# Engineering an antibody Fv against a bacterial Rieske protein

The target, a bacterial Rieske 2Fe-2S domain-containing protein: MGKSRENKRKPPREGRTITVGRAESVPVGRGATVKMKDGSEIALFNVGGQFHAIENFCPHKGYPIADSRLYGNIVECEHHGWRFDVRNGECYTKAGCSLERFDVAIEDGWIRITI

The starting antibody Fv: VH: EVQLQESGPSLVKPSQTLSLTCSVTGDPVANYSWSWIRKFPGNKLEYMGYISSDGSTYYHPSLKSRISITRDTSKNQYYLQLNSVTTEDTATYYCASKTGNVWGAGTTVTVSS VL: DIVLTQSPATLSVTPGDSVSLSCRASQSVKQFLHWYQQKSHESPRLLIKYTQFLMSGIPSRFSGSGSGTDFTLSINSVETEDFGMYFCQQTLLEPSTFGGGTKLEIK

This is the structural model for those sequences.
């Protein structure tokens, strides 16, 4: 019997833009969780008024990272100390563990994410 | 709130194994990554290694042949073993969370005949 | 291993003085530089993470700056409880390393 042959965290992106909320609902220095239809999650961060979005999935144990403390552009998983640059998903803890990033735009006070 | 407390002998003879325990309270030991750090006479700090929440370990290259960090989730403890000690292993030993946010009080170990 | 060199080794001051403590890395550690305070008979206390971010409960008279290889811990108007050892730590590359420390002492 064959095993499941795919190890994907999420389906390929379609390039759609979604509206996720008001910009003021995510204070500077804070993160928020965006849940998608397929059950995957996006972590959205407000870094000095600039919004960034990456997978809400710490590769170590899959813990969400949206509520972890933000140090400028670096989010640190409070349980394991895994560290990511929220602007591009780069992992500073282990090679090959980078997170996908998503384009974010603010339009008329609304947060738009391209998925 | 997570708290850490070291325990173990204060005196160990050369060539023996130094064994220390870190007792964790406030949350399960398996939920975090944990370090051992020591401070030598003269105020030099050395990062000895850590045990990750999944049980994998990292050890300082200079200690790799002699060090073991383990844990016991049923006792909510993690441990340091350092084999074949010399007087150069005399130090204050700290357990700490890997992020550095929480430290134990430290325990001073003297290696002497 | 990345070597962190702290200077001066000892800094003697009167309460109310403002001081700066230096940490220099042998190669870039980017922003992965942290500061600890250690008073006599206590464990290290994390003051600042990632160069400049003050930990909860740490007085605002403490601040950090720098990048890459050159980092500074500043204390505006030193108070009597500030005397002790100060260590920098880098966590960019394993093994993590600490500086040799600066002793802040009363003049």
């Amino acid at each position: 019997m064959g095993k499941s042959r795919e190890n994907k965290r999420k389906p390929p992106r379609e390039g759609r833009t979604i509206t996720v909320g008001r910009a003021e609902s995510v204070p500077v220095g804070r993160g928020a969780t965006v849940k998608m239809k397929d059950g995957s999650e996006i972590a959205l961060f407000n870094v000095g008024g600039q919004f960034h979005a990456i997978e809400n999935f710490c590769p170590h144990k899959g813990y969400p990272i949206a509520d972890s403390r933000l140090y400028g552009n670096i989010v640190e998983c409070e349980h394991h100390g895994w560290r990511f640059d929220v602007r591009n998903g780069e992992c500073y803890t282990k090679a090959g563990c980078s997170l996908e990033r998503f384009d974010v735009a603010i339009e008329d006070g609304w947060i738009r994410i391209t998925i | 709130e997570v708290q850490l407390q070291e325990s173990g002998p204060s005196l160990v003879k050369p060539s023996q194994t130094l064994s220390l325990t870190c007792s964790v309270t406030g949350d399960p030991v398996a939920n975090y990554s944990w370090s051992w750090i020591r401070k030598f006479p003269g105020n030099k700090l050395e990062y000895m290694g850590y045990i990750s929440s999944d049980g994998s370990t990292y050890y300082h290259p200079s200690l790799k042949s002699r060090i073991s960090i383990t844990r016991d989730t049923s006792k909510n403890q993690y441990y340091l073993q350092l084999n074949s000690v010399t007087t150069e292993d005399t130090a204050t030993y700290y357990c700490a969370s890997k992020t550095g946010n929480v430290w134990g009080a430290g325990t001073t170990v003297t290696v002497s005949s | 291993d990345i070597v962190l060199t702290q200077s001066p080794a000892t800094l003697s001051v009167t309460p109310g003085d403002s001081v700066s403590l230096s940490c220099r890395a042998s190669q870039s550690v980017k922003q992965f530089l942290h500061w600890y305070q250690q008073k006599s008979h206590e464990s290290p206390r994390l003051l600042i993470k990632y160069t400049q971010f003050l930990m909860s409960g740490i007085p605002s008279r403490f601040s950090g700056s720098g990048s890459g290889t050159d980092f500074t811990l500043s204390i505006n108007s030193v108070e009597t409880e500030d005397f002790g050892m100060y260590f920098c730590q880098q966590t960019l590359l394993e093994p993590s390393t600490f500086g040799g420390g600066t002793k802040l002492e009363i003049k």

The site spans target strands bearing Tyr71, Ile74, Glu76 and Arg83, and loops bearing His60, Glu78 to His80, and Tyr92 to Lys94. At the outset, the light chain mainly covers the strands, while the heavy chain meets the histidines. Numbering is sequential along each chain.

None of these antibodies has been made or assayed; all structures and outcomes are computed.

## Design 1: Heavy-chain T99Y, light-chain Q31L/S56F

This combination ranks worse than the starting Fv, which remains the parent, the best design so far. In CDR-H3, tyrosine trades threonine's contact with target Glu76 for packing against Glu78 and hydrogen bonds to the Glu78 and His79 backbone. However, heavy-chain Ser33 loses its backbone bond to target His79, light-chain Leu31 gives up glutamine's contact with target Ile74, and light-chain Phe56 finds no lasting partner. The losses may outweigh the new bonds.

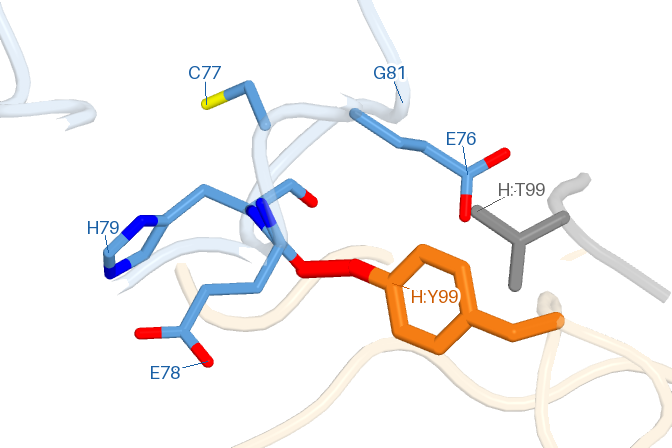
Heavy-chain T99Y near target Glu76, Glu78 and His79, with the old side chain gray, the new one orange and the target blue. In every panel, a dashed line is a polar contact in that particular model; some don't hold up in repeat predictions, and the text doesn't count them.

## Design 2: Heavy-chain Y32L/S33A, light-chain Y50L

Together these mutations are predicted to diminish binding. Light-chain Tyr50, in CDR-L2, lies against target Tyr71, Ile74, Glu76 and Arg83 and hydrogen-bonds to Glu76. Leucine keeps only Tyr71 and Ile74, suggesting that it serves just the nonpolar part of a mixed surface. In CDR-H1, Leu32 contacts target Glu78 instead of His79, while Ala33 preserves the backbone bond.

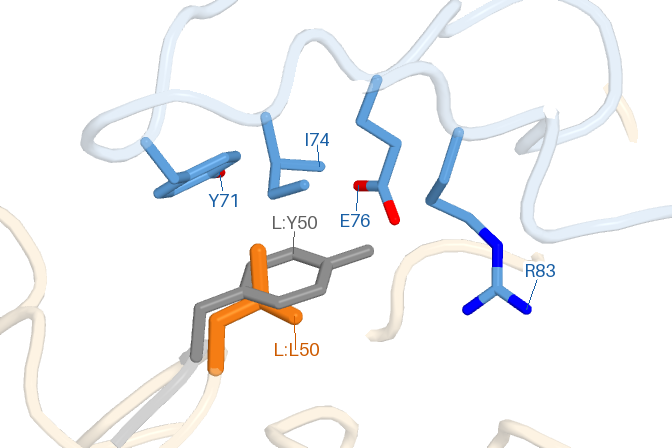
Light-chain Y50L among target Tyr71, Ile74, Glu76 and Arg83.

## Design 3: Heavy-chain S53N/N101S

The pair ranks better and becomes the parent. In CDR-H2, Asn53 rests against target His80, replacing serine's hydrogen bonds to His60 and His80. In CDR-H3, Ser101 grazes target Glu78, whereas asparagine had no stable contact. The benefit may be indirect: heavy-chain Ser33 gains a hydrogen bond to the target His80 backbone, and heavy-chain Thr99 now meets target Glu78.

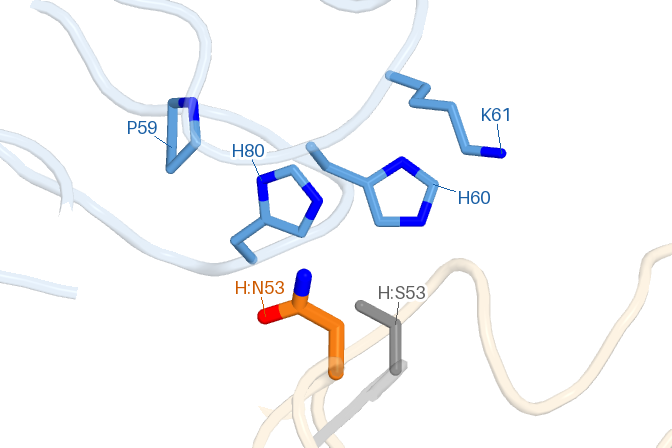
Heavy-chain S53N beside target His60 and His80.

## Design 4: Light-chain K49H

This single framework mutation is expected to hurt greatly. Both side chains contact target Tyr71, but lysine's salt bridge to target Glu76 becomes a hydrogen bond, and heavy-chain Thr99 loses target Glu78. Histidine is shorter and mostly neutral, so the likely lesson is that Glu76 needs a positively charged partner.

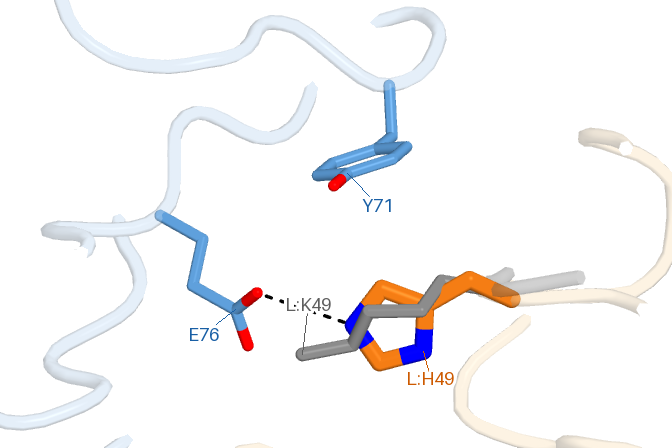
Light-chain K49H with target Tyr71 and Glu76.

## Design 5: Heavy-chain Y32E, light-chain F53Y/L92I

The design ranks far worse than the parent. Light-chain Tyr53 keeps phenylalanine's packing against target Tyr71 and Gly72 and adds a bond to the Gly72 backbone, while light-chain Ile92 loses leucine's faint contacts. Heavy-chain Glu32 still touches target His79, but neighboring Ser33 lets go of target His80. A negative charge near target Glu78 may unsettle CDR-H1, although the three effects cannot be separated.

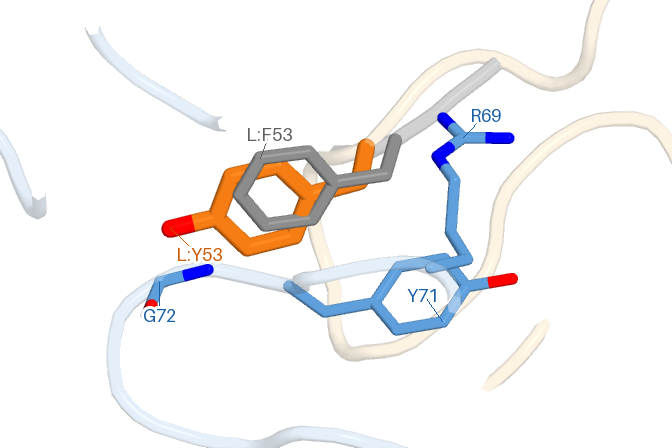
Light-chain F53Y near target Arg69, Tyr71 and Gly72.

## Design 6: Heavy-chain N31L/N53H, light-chain T91F

Predicted binding diminishes sharply with these mutations. The heavy chain adds contacts: its Leu31 backbone bonds to target His80, and its His53 reaches target His60 and Lys61 as well as His80. Its Ser33, though, loses the bond to His80. In CDR-L3, Thr91 holds target Arg83 through both backbone and side chain; phenylalanine has no hydroxyl and keeps only the backbone bond, a plausible part of the cost.

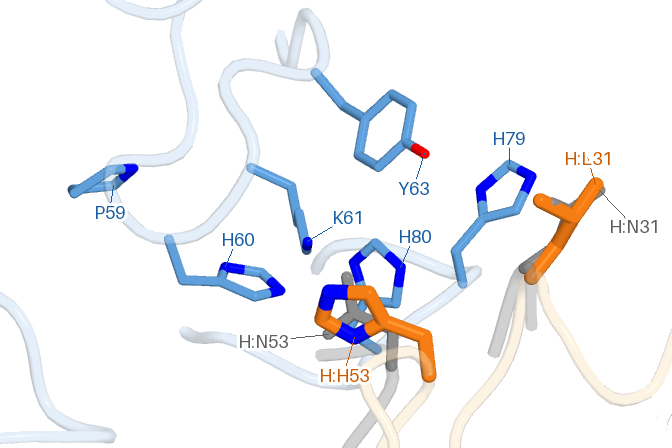
Heavy-chain N31L/N53H with target His60, Lys61, His79 and His80.

## Design 7: Heavy-chain N31G/Y32Q/S33G

Rewriting CDR-H1 this way is expected to hurt severely. Both glycines make backbone bonds to target His79, but Gln32 only brushes the histidine that tyrosine lay against, and removing the Ser33 side chain removes its hold on target His80. The glycines may also make the loop too flexible.

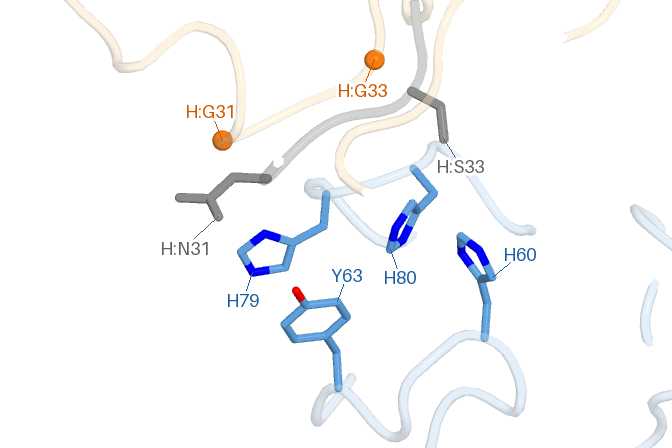
Heavy-chain N31G/S33G beside target His79 and His80.

## Design 8: Heavy-chain Y32T, light-chain T91Q

This pair ranks worse. Heavy-chain Thr32 maintains contact with target His79, yet adjacent Ser33 disengages from target His80. Light-chain Gln91 retains only the backbone bond to target Arg83, suggesting that polarity alone cannot replace threonine's well-placed hydroxyl.

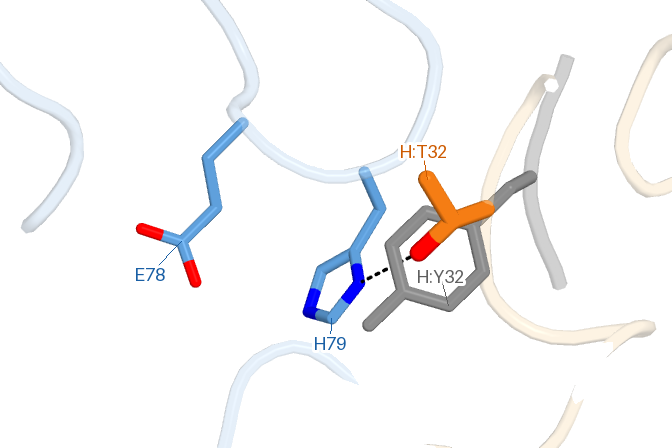
Heavy-chain Y32T near target Glu78 and His79.

## Design 9: Heavy-chain Y32A

Alanine at this position is predicted to diminish binding. It still touches target His79, but heavy-chain Thr99 loses target Glu78. Because the mutation stands alone, it shows that the model values the tyrosine, perhaps for the broad surface its ring offers the histidine.

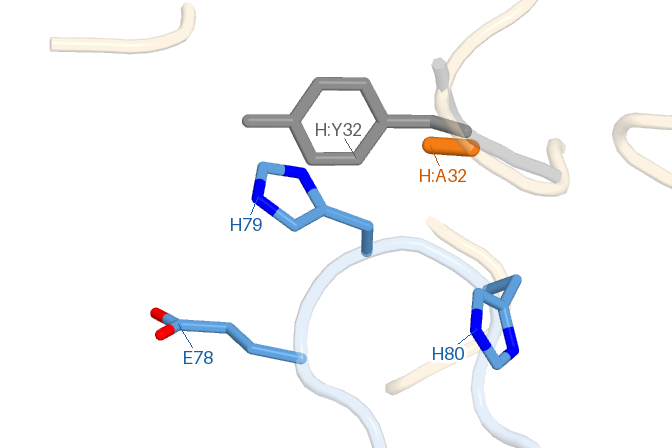
Heavy-chain Y32A with target Glu78, His79 and His80.

## Design 10: Light-chain T91I

On its own, T91I ranks far worse. Isoleucine is branched like threonine but larger and without a hydroxyl, so the side-chain bond to target Arg83 disappears. The effects spread: heavy-chain Lys98 replaces Ser33 in bonding to the target His80 backbone, and contacts with target Glu78 and Arg69 are lost. A small hydrogen-bonding residue here probably helps seat both chains.

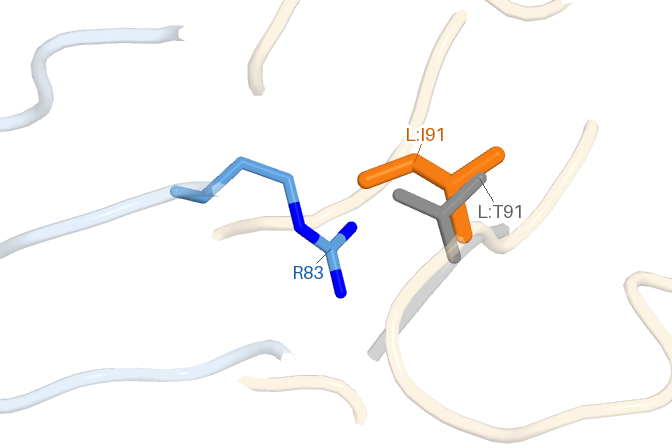
Light-chain T91I facing target Arg83.

## Design 11: Heavy-chain N31Y/Y32F

These CDR-H1 mutations are expected to hurt. Tyr31, like the asparagine it replaces, only skims the target. Phe32 contacts target Glu78 as well as His79, but heavy-chain Ser33 loses its bond to target His80. A new bond from heavy-chain Asn53 to target His60 apparently does not compensate.

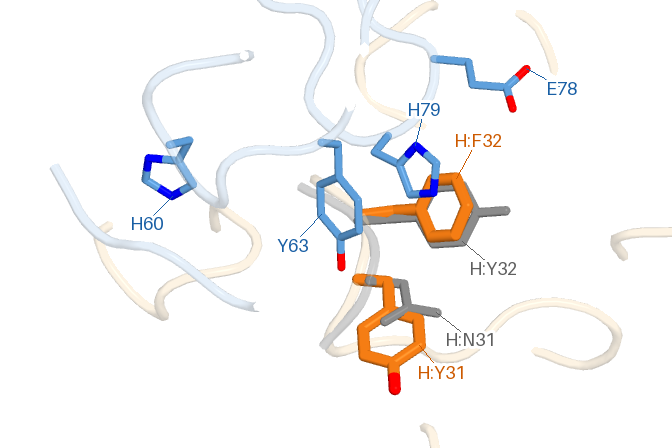
Heavy-chain N31Y/Y32F near target Tyr63, Glu78 and His79.

## Design 12: Heavy-chain S52L

Leucine here is predicted to boost binding, and it is carried forward. Serine at this CDR-H2 position makes no lasting contact, whereas the longer, nonpolar leucine reaches target Trp82 and Thr93. Its neighbors engage too: heavy-chain Asn53 hydrogen-bonds to target Trp82, and target Lys94 gains a salt bridge from heavy-chain Asp54 and a hydrogen bond from heavy-chain Ser56. Leucine probably fills a gap and so positions the loop's polar groups.

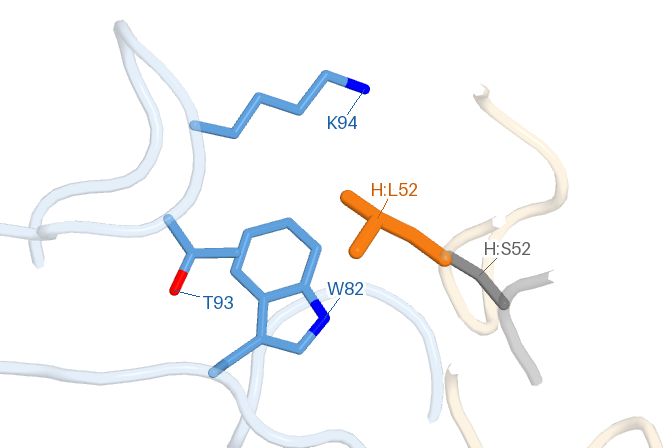
Heavy-chain S52L beside target Trp82, Thr93 and Lys94.

## Design 13: Heavy-chain N53S/K98Y, light-chain F32L

The combination ranks better and becomes the parent. In CDR-H3, Lys98 places a positive charge near target Arg83. Tyrosine instead hydrogen-bonds to that arginine and lies against target Gly81 and Thr93, plausibly turning repulsion into attraction, though no design isolates this mutation.

Heavy-chain position 53 returns to serine, keeping contact with target His80 but losing the Trp82 bond. In CDR-L1, Leu32 retains phenylalanine's contacts with target Ile74 and Tyr92 but not Arg83, while light-chain Lys30 gains a salt bridge to target Glu90.

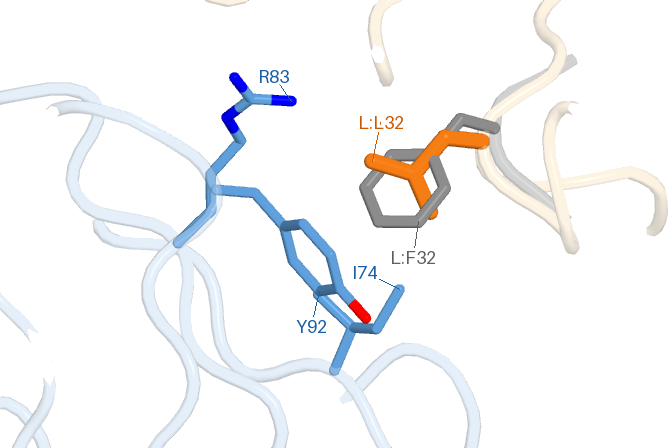
Light-chain F32L among target Ile74, Arg83 and Tyr92.

## Design 14: Light-chain Y50W/T91E/E94N

A large drop in binding is predicted for this set. Light-chain Trp50 extends tyrosine's contacts to target Arg83, and light-chain Glu91 exchanges threonine's hydrogen bonds for a salt bridge with the same arginine. However, light-chain Lys49 now sits near that like charge, light-chain Leu32 loses target Ile74, and light-chain Asn94 lacks glutamate's slight touch on target Thr93. The larger side chains may distort the arrangement around Arg83.

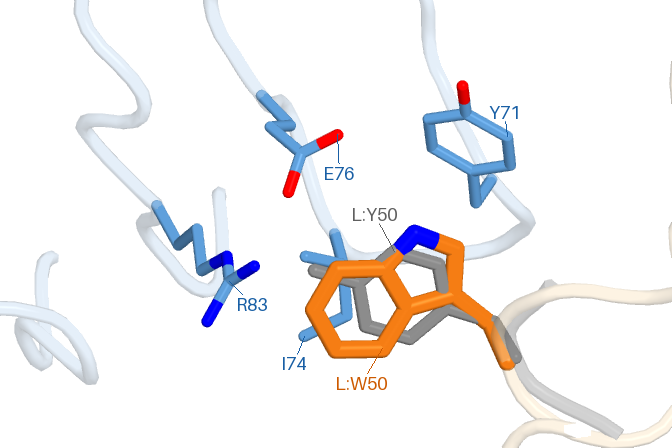
Light-chain Y50W with target Tyr71, Ile74, Glu76 and Arg83.

## Design 15: Light-chain Y50I/F53Y

These CDR-L2 mutations rank far worse than the parent. Ile50 keeps target Tyr71 and Ile74 but loses Glu76, as leucine does in design 2. Tyr53 again adds a bond to the target Gly72 backbone. Losing the Tyr50 ring is a likely cause, but F53Y appears only in designs that rank far worse and may share the cost.

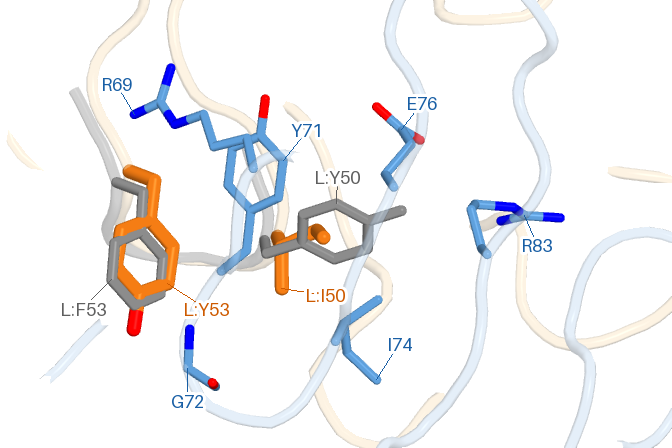
Light-chain Y50I/F53Y near target Tyr71, Gly72, Ile74 and Glu76.

## The final design and what the target favors

Design 13 is the best overall: VH: EVQLQESGPSLVKPSQTLSLTCSVTGDPVANYSWSWIRKFPGNKLEYMGYILSDGSTYYHPSLKSRISITRDTSKNQYYLQLNSVTTEDTATYYCASYTGSVWGAGTTVTVSS VL: DIVLTQSPATLSVTPGDSVSLSCRASQSVKQLLHWYQQKSHESPRLLIKYTQFLMSGIPSRFSGSGSGTDFTLSINSVETEDFGMYFCQQTLLEPSTFGGGTKLEIK

It differs from the start by heavy-chain S52L/K98Y/N101S and light-chain F32L. It ranks far better than the starting Fv, and its interface is predicted with confidence.

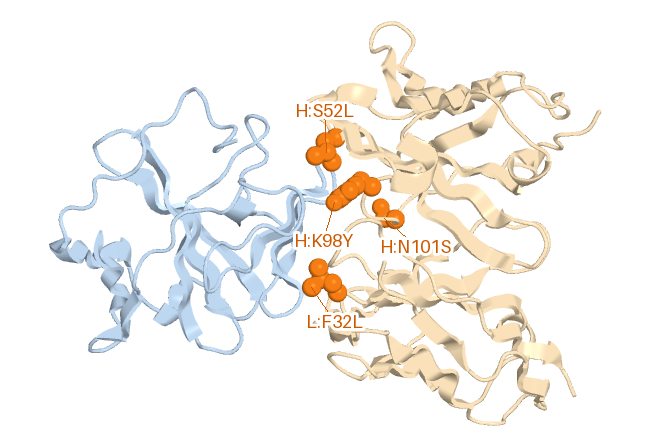
The final complex, with the target pale blue, the binder pale orange and side chains that differ from the start as orange spheres.

On the light chain, the predictions favor a positive Lys49 for target Glu76, an aromatic Tyr50 spanning target Tyr71, Ile74 and Glu76, and the small, hydroxyl-bearing Thr91 for target Arg83. On the heavy chain, they favor the Tyr32 ring and Ser33 hydroxyl at target His79 and His80, a nonpolar Leu52 against target Thr93, and acidic Asp54 and polar Ser56 at target Lys94. A neutral heavy-chain Tyr98 probably suits the space beside target Arg83.

The predictions disfavor replacing heavy-chain Tyr32, removing the charge of light-chain Lys49 or enlarging light-chain Thr91. With less certainty, they also argue against aliphatic residues at light-chain position 50 and positive charge close to target Arg83. Above all, they favor new contacts that leave these anchors in place.